The site on this bacterial cyclophilin-like domain-containing protein posed a mixed chemical problem: a binder had to cover proline, tryptophan and tyrosine rings while accommodating the polar and charged groups around them.

Target sequence: MQIRVINGDQSMISATLNNSQAAMDFLAMLPITLTLKDYGHNEKVAGLPQQLSTAGSPDGYTPSVKDIAYYAPWGNMVIYRQNFEYSRGLVKLGSIDYGMDILDISGPIQVIIEAVDEQPQ

Starting minibinder, 88 residues: DKLLKAFNEIMMANREKLSREQAWLPYLGFKRAIKLDKEFAKLIIEKLKSGKLSLISIYNELKHAEKKDEKAFKEKVKEFKKKVEKLQ

Co-folded model of the target and the binder:
């Protein structure tokens, strides 16, 4: 399942969601407008309007650069700009395919996140 | 659920006081409280909002039991409920 994250006219991130329950719950709330904020040097984060179900997901995992994840204790979406250590409460939603460079701006970034409606052939 | 969303908001507002590693146990304990005793979950929110209970105190109560096993963790949550009920 593919999504895109749009900032401004033509700036776009393309990403692919996995098939977890958390990813399906995230897909179901799209389209949404979020403000991505810095958390430390490694992450852009935004609070989600609803909690995602973590049923069937591990209690945590070790994120890689370009991962899109949900941090259950805060109820937020996270985009990893660098690898990070094992984190309990973290659930992978998917990965960025391309366009992540638009996140290289310090400070808040407003984005629209929407599903790509086409099924892959 | 309104209770879990309220807890998430309190966690996010206090993110500088707990590492993410330290945030997991209060969150797990609260989720169990909702399932087992919704009135206790409401009391936790009340005490957190009033400042009578802190997220770090929840972490300190639970951290050792979680490392041992699930049964010990459940028993510690029950003990913790008794302490929270006494907070004024």
């Amino acid at each position: 399942m593919q999504i895109r994250v749009i900032n401004g006219d033509q700036s776009m991130i393309s990403a692919t969601l996995n098939n977890s329950q958390a990813a399906m719950d995230f897909l179901a709330m799209l389209p949404i407008t979020l403000t991505l904020k810095d958390y430390g040097h490694n992450e852009k984060v935004a609070g989600l309007p609803q909690q995602l179900s973590t049923a069937g997901s591990p209690d945590g995992y070790t994120p890689s650069v370009k991962d899109i994840a949900y941090y259950a204790p805060w109820g937020n979406m996270v985009i990893y700009r660098q690898n990070f250590e094992y984190s309990r409460g973290l659930v992978k939603l998917g990965s960025i395919d391309y366009g992540m460079d638009i996140l290289d701006i310090s400070g808040p970034i407003q984005v629209i996140i929407e599903a790509v409606d086409e099924q892959p052939q | 659920d309104k209770l879990l969303k309220a807890f998430n908001e309190i966690m996010m507002a206090n993110r500088e006081k707990l590492s993410r590693e330290q945030a997991w146990l209060p969150y797990l304990g609260f989720k169990r409280a909702i399932k087992l005793d919704k009135e206790f979950a409401k009391l936790i929110i009340e005490k957190l909002k009033s400042g009578k209970l802190s997220l770090i105190s929840i972490y300190n109560e639970l951290k050792h039991a979680e490392k041992k096993d699930e049964k010990a963790f459940k028993e510690k949550v029950k003990e913790f409920k008794k302490k929270v009920e006494k907070l004024q």

All structures and binding effects were computed, not measured. Each trial applied swaps to the working design, the best binder so far, which was initially the starting sequence. Position numbers refer to the binder, and target residues are marked as such.

Trial 1 swapped L to F at position 4 and E to S at position 66. The leucine, in helix 1, had rested against target Q51, and the glutamate, in helix 4, had formed a salt bridge with target R88. The variant was predicted to engage the target less strongly than the working design did. It could not be placed reliably, but losing the charge pair was a plausible cost.

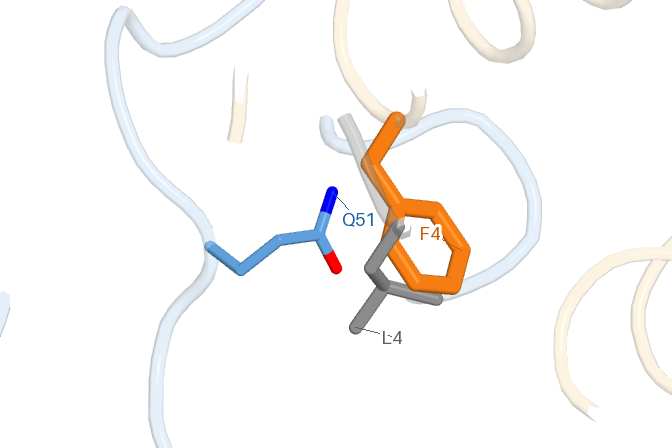
L to F at position 4 beside target Q51, with the old side chain gray, the new one orange and target residues blue. The close-ups each come from a single predicted structure, whose polar contacts are dashed; only those that persist from model to model count as bonds in the text.

Trial 2 swapped K to R at position 5, M to I at position 11 and E to D at position 21. The lysine had hydrogen-bonded to the backbone of target P49, the methionine had touched target P73, and the glutamate had paired with target R88. The prediction was a loss in affinity. The new contacts were uncertain. Since the charges were preserved, altered reach or shape may have mattered.

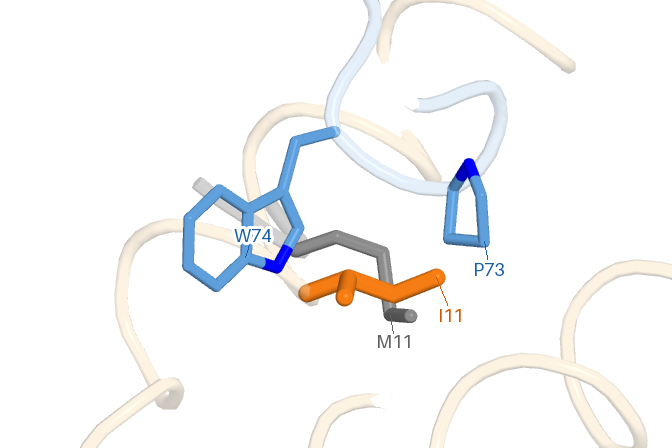
M to I at position 11, with target P73 and W74.

Trial 3 swapped L to F at position 4, beside target Q51, and Y to I at position 27, where the helix 2 tyrosine had covered target A72 and P73. So edited, the binder was expected to bind far less strongly. No dependable arrangement emerged, though a branched isoleucine might cover proline less well than a flat ring.

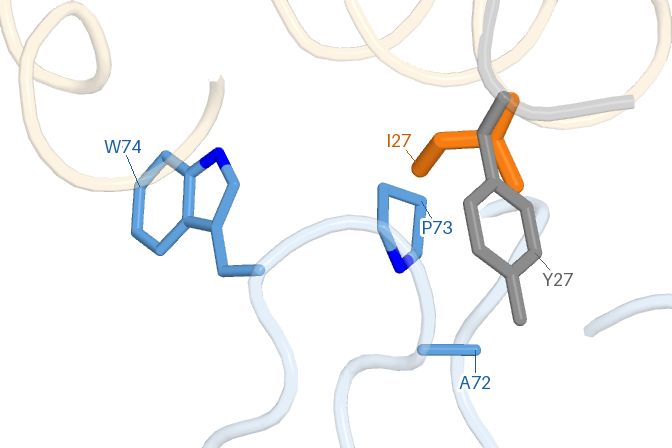
Y to I at position 27, overlaid on the earlier pose, with target A72, P73 and W74.

Trial 4 swapped R to N at position 20, Y to R at position 27 and E to R at position 66. Binder R20, in helix 2, had lain against target Y39, Y71 and W74, paired with target E43, and hydrogen-bonded to target Y71 and Y80. The tyrosine had covered target A72 and P73, and the glutamate had paired with target R88. These swaps greatly weakened predicted binding. The geometry was unresolved, but asparagine lacked arginine's reach and charge, and binder R66 may have repelled target R88.

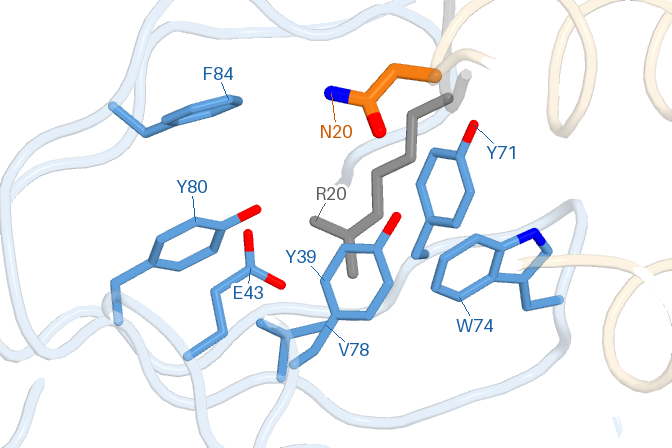
R to N at position 20, overlaid on the earlier pose, with target Y39, E43, Y71 and W74.

Trial 5 swapped N to R at position 8 and W to Y at position 24. The helix 1 asparagine had hydrogen-bonded to target Q51 and the backbone of target A72 and P73. The helix 2 tryptophan had lain across target P73, R88 and G89. The variant engaged the target far less strongly in the prediction. Its placement was unreliable, perhaps because arginine was too long to sit so near the target backbone.

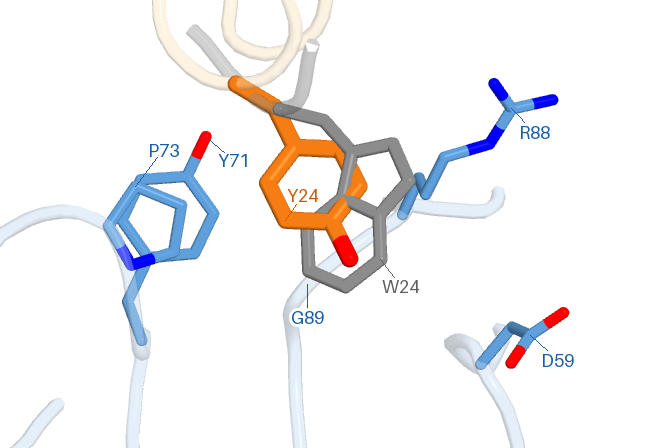
W to Y at position 24, with target P73, R88 and G89.

Trial 6 swapped E to A at position 21, a partner of target R88, and K to E at position 31, which had no steady contact. The computed result was a large loss in affinity. No trustworthy complex emerged. Alanine could not keep the salt bridge, but the charge reversal further along helix 2 may also have contributed.

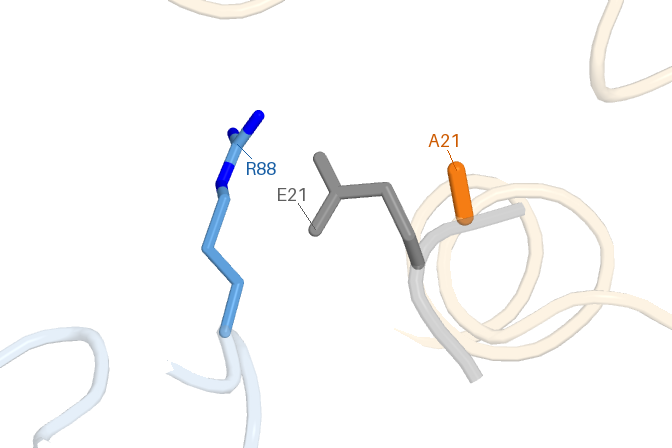
E to A at position 21, overlaid on the earlier pose, with target R88.

Trial 7 swapped R to E at position 20, the partner of target E43, and K to R at position 31, which lacked a regular partner. With these swaps, the binder was expected to bind much less strongly. The contacts were unresolved, though repulsion between the new glutamate and target E43 was a likely reason.

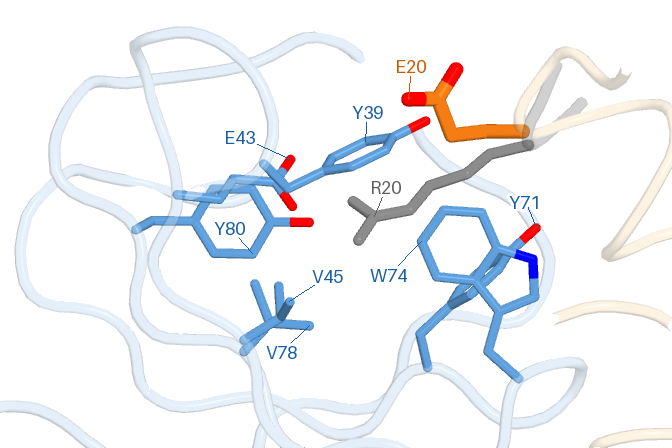
R to E at position 20, overlaid on the earlier pose, with target Y39, E43, Y71 and W74.

Trial 8 swapped D to Q at position 1, L to Q at position 4 and R to F at position 20. The aspartate had grazed target Q51, the leucine had leaned on it, and the arginine had reached target E43 among the aromatic rings. The combination sharply weakened modelled binding. The variant found no clear placement, possibly because phenylalanine offered packing without a charge.

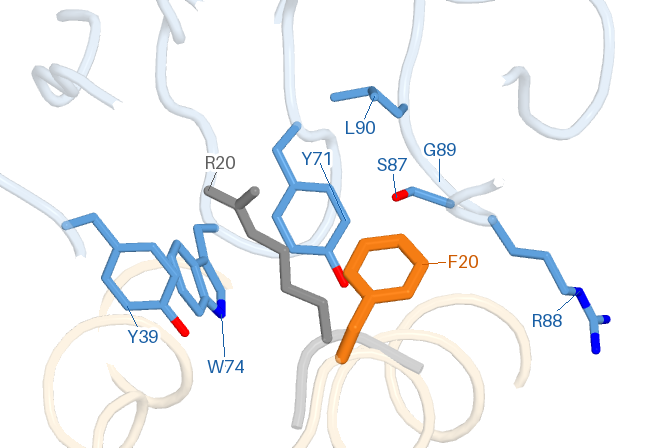
R to F at position 20, overlaid on the earlier pose, with target Y39, Y71, W74 and R88.

Trial 9 swapped A to E at position 23 and Y to Q at position 27. The alanine had brushed target Y71, P73 and W74, and the tyrosine had covered target A72 and P73. The variant was predicted to engage the target far less strongly. Its contacts were uncertain, but both swaps put polar groups near rings that probably suited nonpolar neighbors.

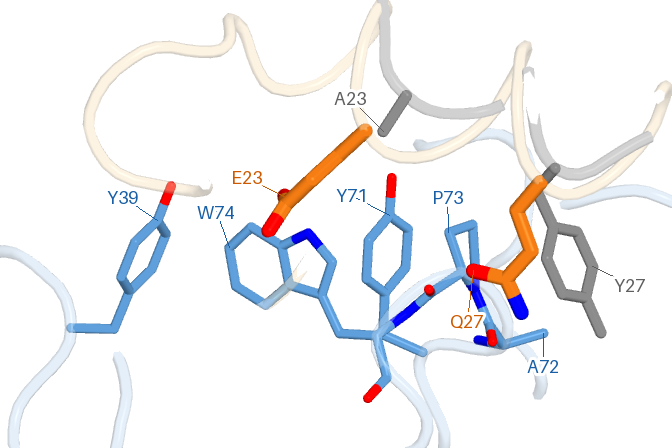
Y to Q at position 27 and A to E at position 23, overlaid on the earlier pose, with target Y71, A72, P73 and W74.

Trial 10 swapped R to K at position 20, opposite target E43, and Y to I at position 27, over target A72 and P73. Predicted affinity fell steeply, and no reliable structure resulted. The same isoleucine had accompanied a large loss in trial 3, so whether lysine could replace arginine stayed open.

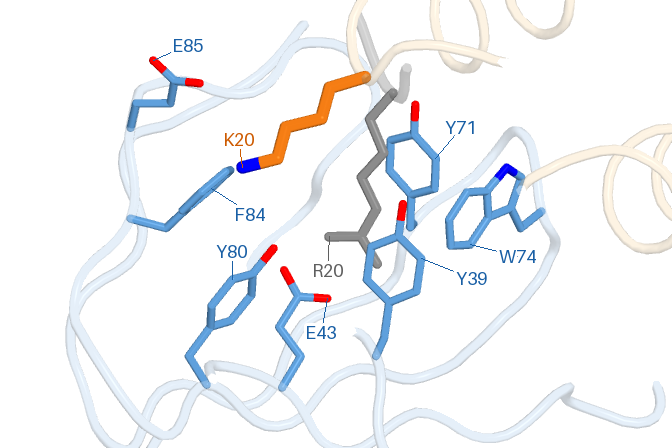
R to K at position 20, overlaid on the earlier pose, with target Y39, E43, Y71 and W74.

Trial 11 swapped A to S at position 6, N to S at position 8 and W to Y at position 24. The alanine had no steady contact. The asparagine had hydrogen-bonded to target Q51, A72 and P73 while touching target W74 and G75, and the tryptophan had covered target P73, R88 and G89. So edited, the binder was expected to bind more strongly, and it became the working design. Binder S8 kept the hydrogen bonds but left target G75, binder Y24 kept the tryptophan's partners, and binder K5 gained packing against target P49. Smaller side chains may have made similar contacts with less strain, though no swap was isolated. The tyrosine's presence here pointed to the arginine as trial 5's likelier problem.

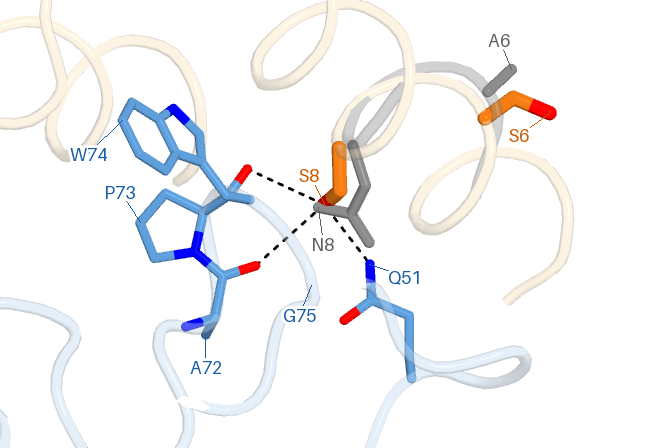
N to S at position 8 and A to S at position 6, with target Q51, A72, P73 and W74.

Trial 12 swapped K to Y at position 5, S to M at position 8 and R to M at position 20. The lysine had contacted target L48 and P49, the serine had hydrogen-bonded to target Q51, A72 and P73, and the arginine had paired with target E43. The swaps greatly weakened predicted binding relative to the new working design. The arrangement was uncertain, but methionine could supply neither the hydroxyl nor the charge.

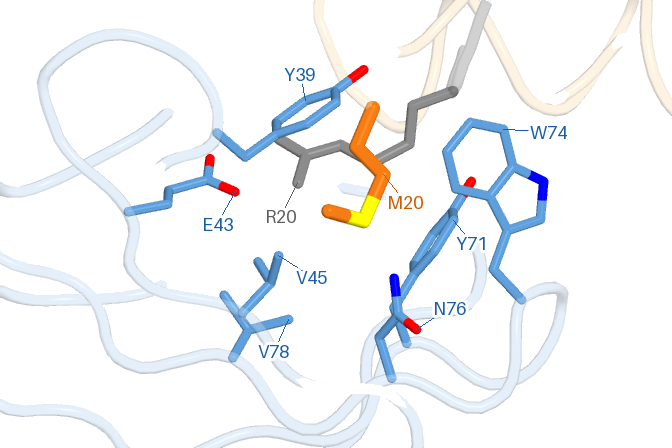
R to M at position 20, with target Y39, E43, Y71 and W74.

Trial 13 swapped S to K at position 8, against the backbone of target A72 and P73, and E to Y at position 66, a partner of target R88. The modelled variant engaged the target far less strongly. It could not be positioned with confidence. Crowding by lysine and loss of the salt bridge were both plausible causes.

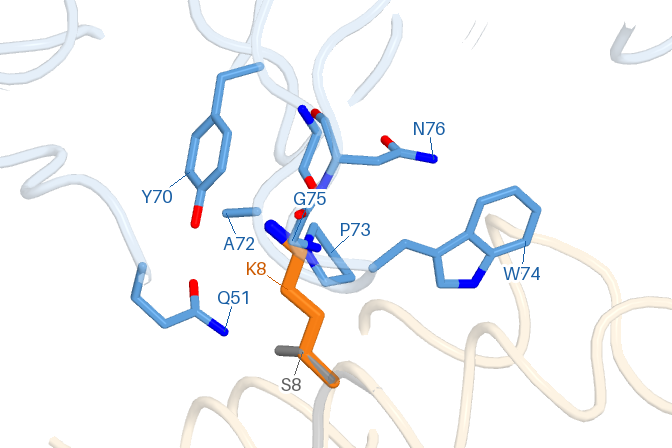
S to K at position 8, overlaid on the earlier pose, with target Q51, A72, P73 and W74.

Trial 14 swapped L to T at position 4, A to M at position 23 and Y to W at position 24. The leucine had grazed target Q51, the alanine had skimmed target Y71, P73 and W74, and the tyrosine had covered target P73, R88 and G89. The prediction was a large loss in affinity, with no dependable contacts. Tryptophan had fitted the starting design, so methionine's bulk in place of alanine seemed a likelier cause.

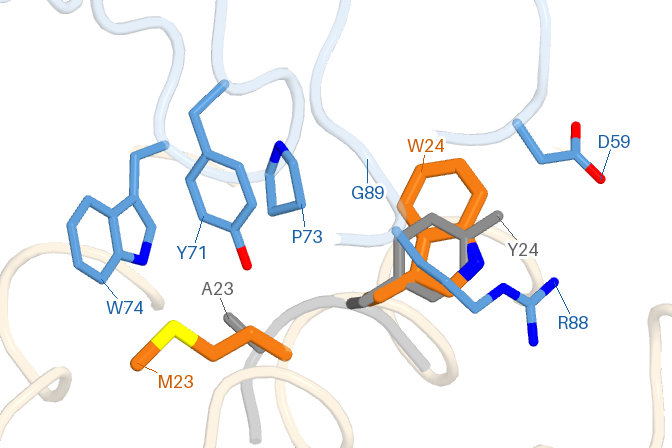
Y to W at position 24 and A to M at position 23, with target Y71, P73, W74 and R88.

Trial 15 swapped S to R at position 8, Y to F at position 24 and K to S at position 68. The serine had hydrogen-bonded to target Q51, A72 and P73, the tyrosine had met target P73, R88 and G89, and the loop lysine had no steady partner. This binder was expected to bind far less strongly. Its placement was unresolved. A long side chain at position 8 was again suspect, though tyrosine's hydroxyl may also have mattered.

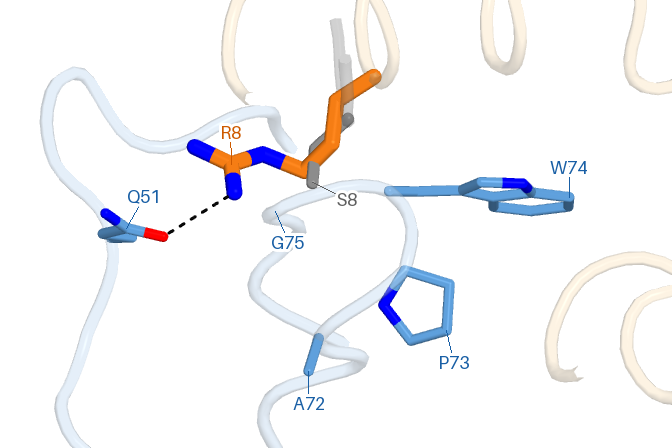
S to R at position 8, with target Q51, A72, P73 and W74.

Trial 16 swapped R to Q at position 15 and S to T at position 19, in the loop between helices 1 and 2. The arginine had rested on target W74, which the serine had only brushed. The pair greatly improved predicted binding and was carried into the working design. Both new residues kept those contacts, while binder S8 lost its hydrogen bond to target A72. The contacts did not explain the gain.

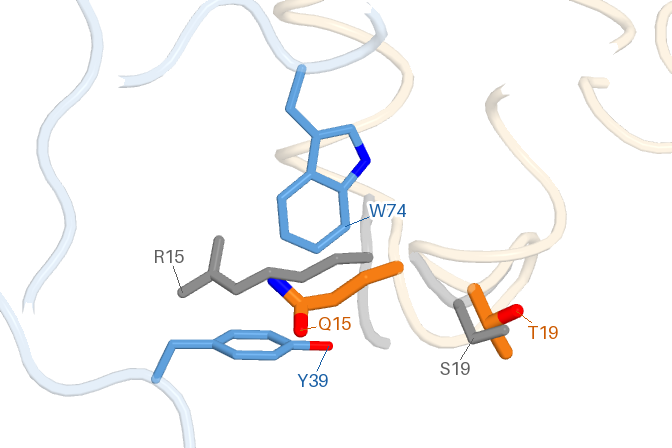
R to Q at position 15 and S to T at position 19, with target Y39 and W74.

Trial 17 swapped L to N at position 4, K to W at position 5 and M to S at position 12. The leucine had grazed target Q51, the lysine had lain along target P49 and Q50, and the methionine had covered target W74 and N76. The variant was predicted to engage the target far less strongly than the working design did. The tryptophan spread over target L48, Q50, Q51 and G75, while binder S12 reached only target W74. Binder S8 traded its hydrogen bond to target Q51 for one to the backbone of target A72. The broader packing apparently did not repay these disturbances.

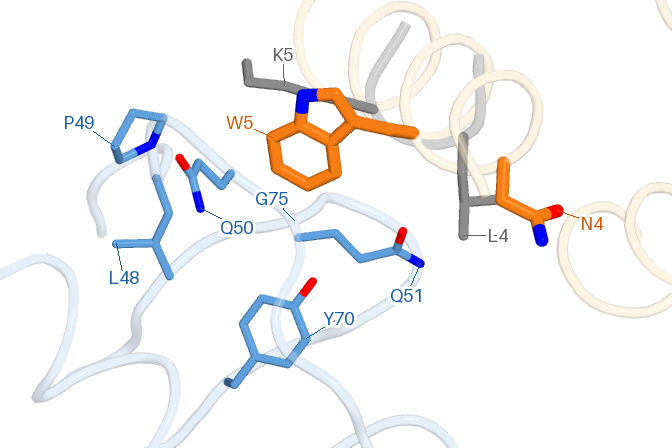
K to W at position 5 and L to N at position 4, with target L48, P49, Q50 and Q51.

Trial 18 swapped Q to F at position 15, which had rested on target W74, and K to A at position 31, which had lightly touched target T54. Computed affinity dropped sharply. With no reliable structure, the cause remained unclear, though a bulky ring may have suited the loop poorly.

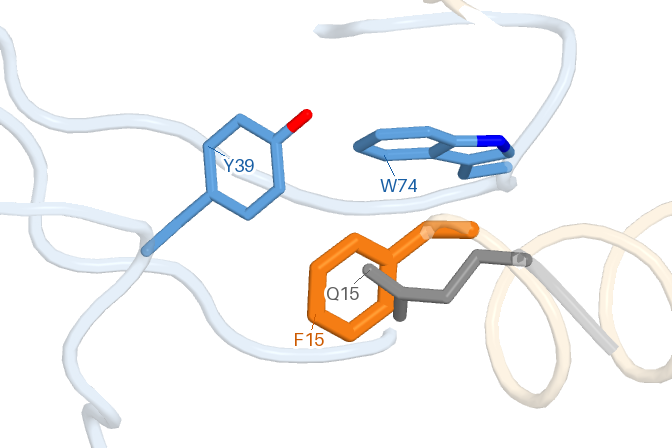
Q to F at position 15, with target Y39 and W74.

The best design overall came from trial 16, carrying binder S6, S8, Q15, T19 and Y24. Its interface was modelled with confidence, and its predicted binding was far better than at the start.

Final sequence: DKLLKSFSEIMMANQEKLTREQAYLPYLGFKRAIKLDKEFAKLIIEKLKSGKLSLISIYNELKHAEKKDEKAFKEKVKEFKKKVEKLQ

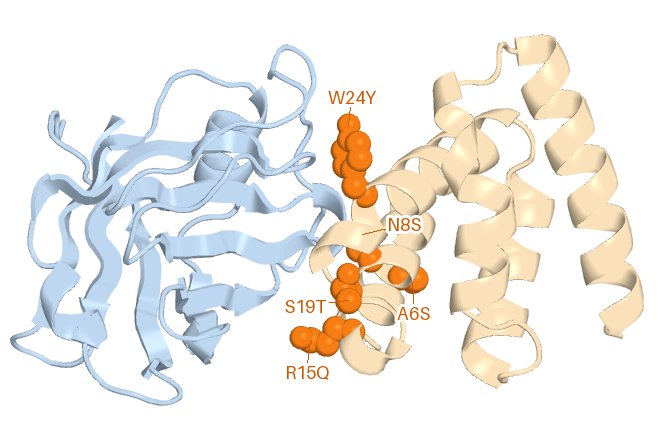
The final complex, with the target pale blue, the binder pale orange and side chains that differ from the start as orange spheres.

The predictions favored a binder that surrounded target P73 and W74. At position 8 they favored a small hydrogen-bonding residue for target Q51 and the nearby backbone, and at position 20 an arginine lying against target Y39, Y71 and W74 while pairing with target E43. Tyrosines at positions 24 and 27 covered target P73, and binder M12 and Q15 covered target W74. At the edges, binder K5 met target P49 and Q50, and binder E66 paired with target R88.

The predictions disfavored variants with long side chains at position 8, added bulk at position 23, no ring at position 27, no arginine at position 20, or a replaced glutamate at position 21 or 66. Because every trial combined swaps, each of these preferences remained an inference.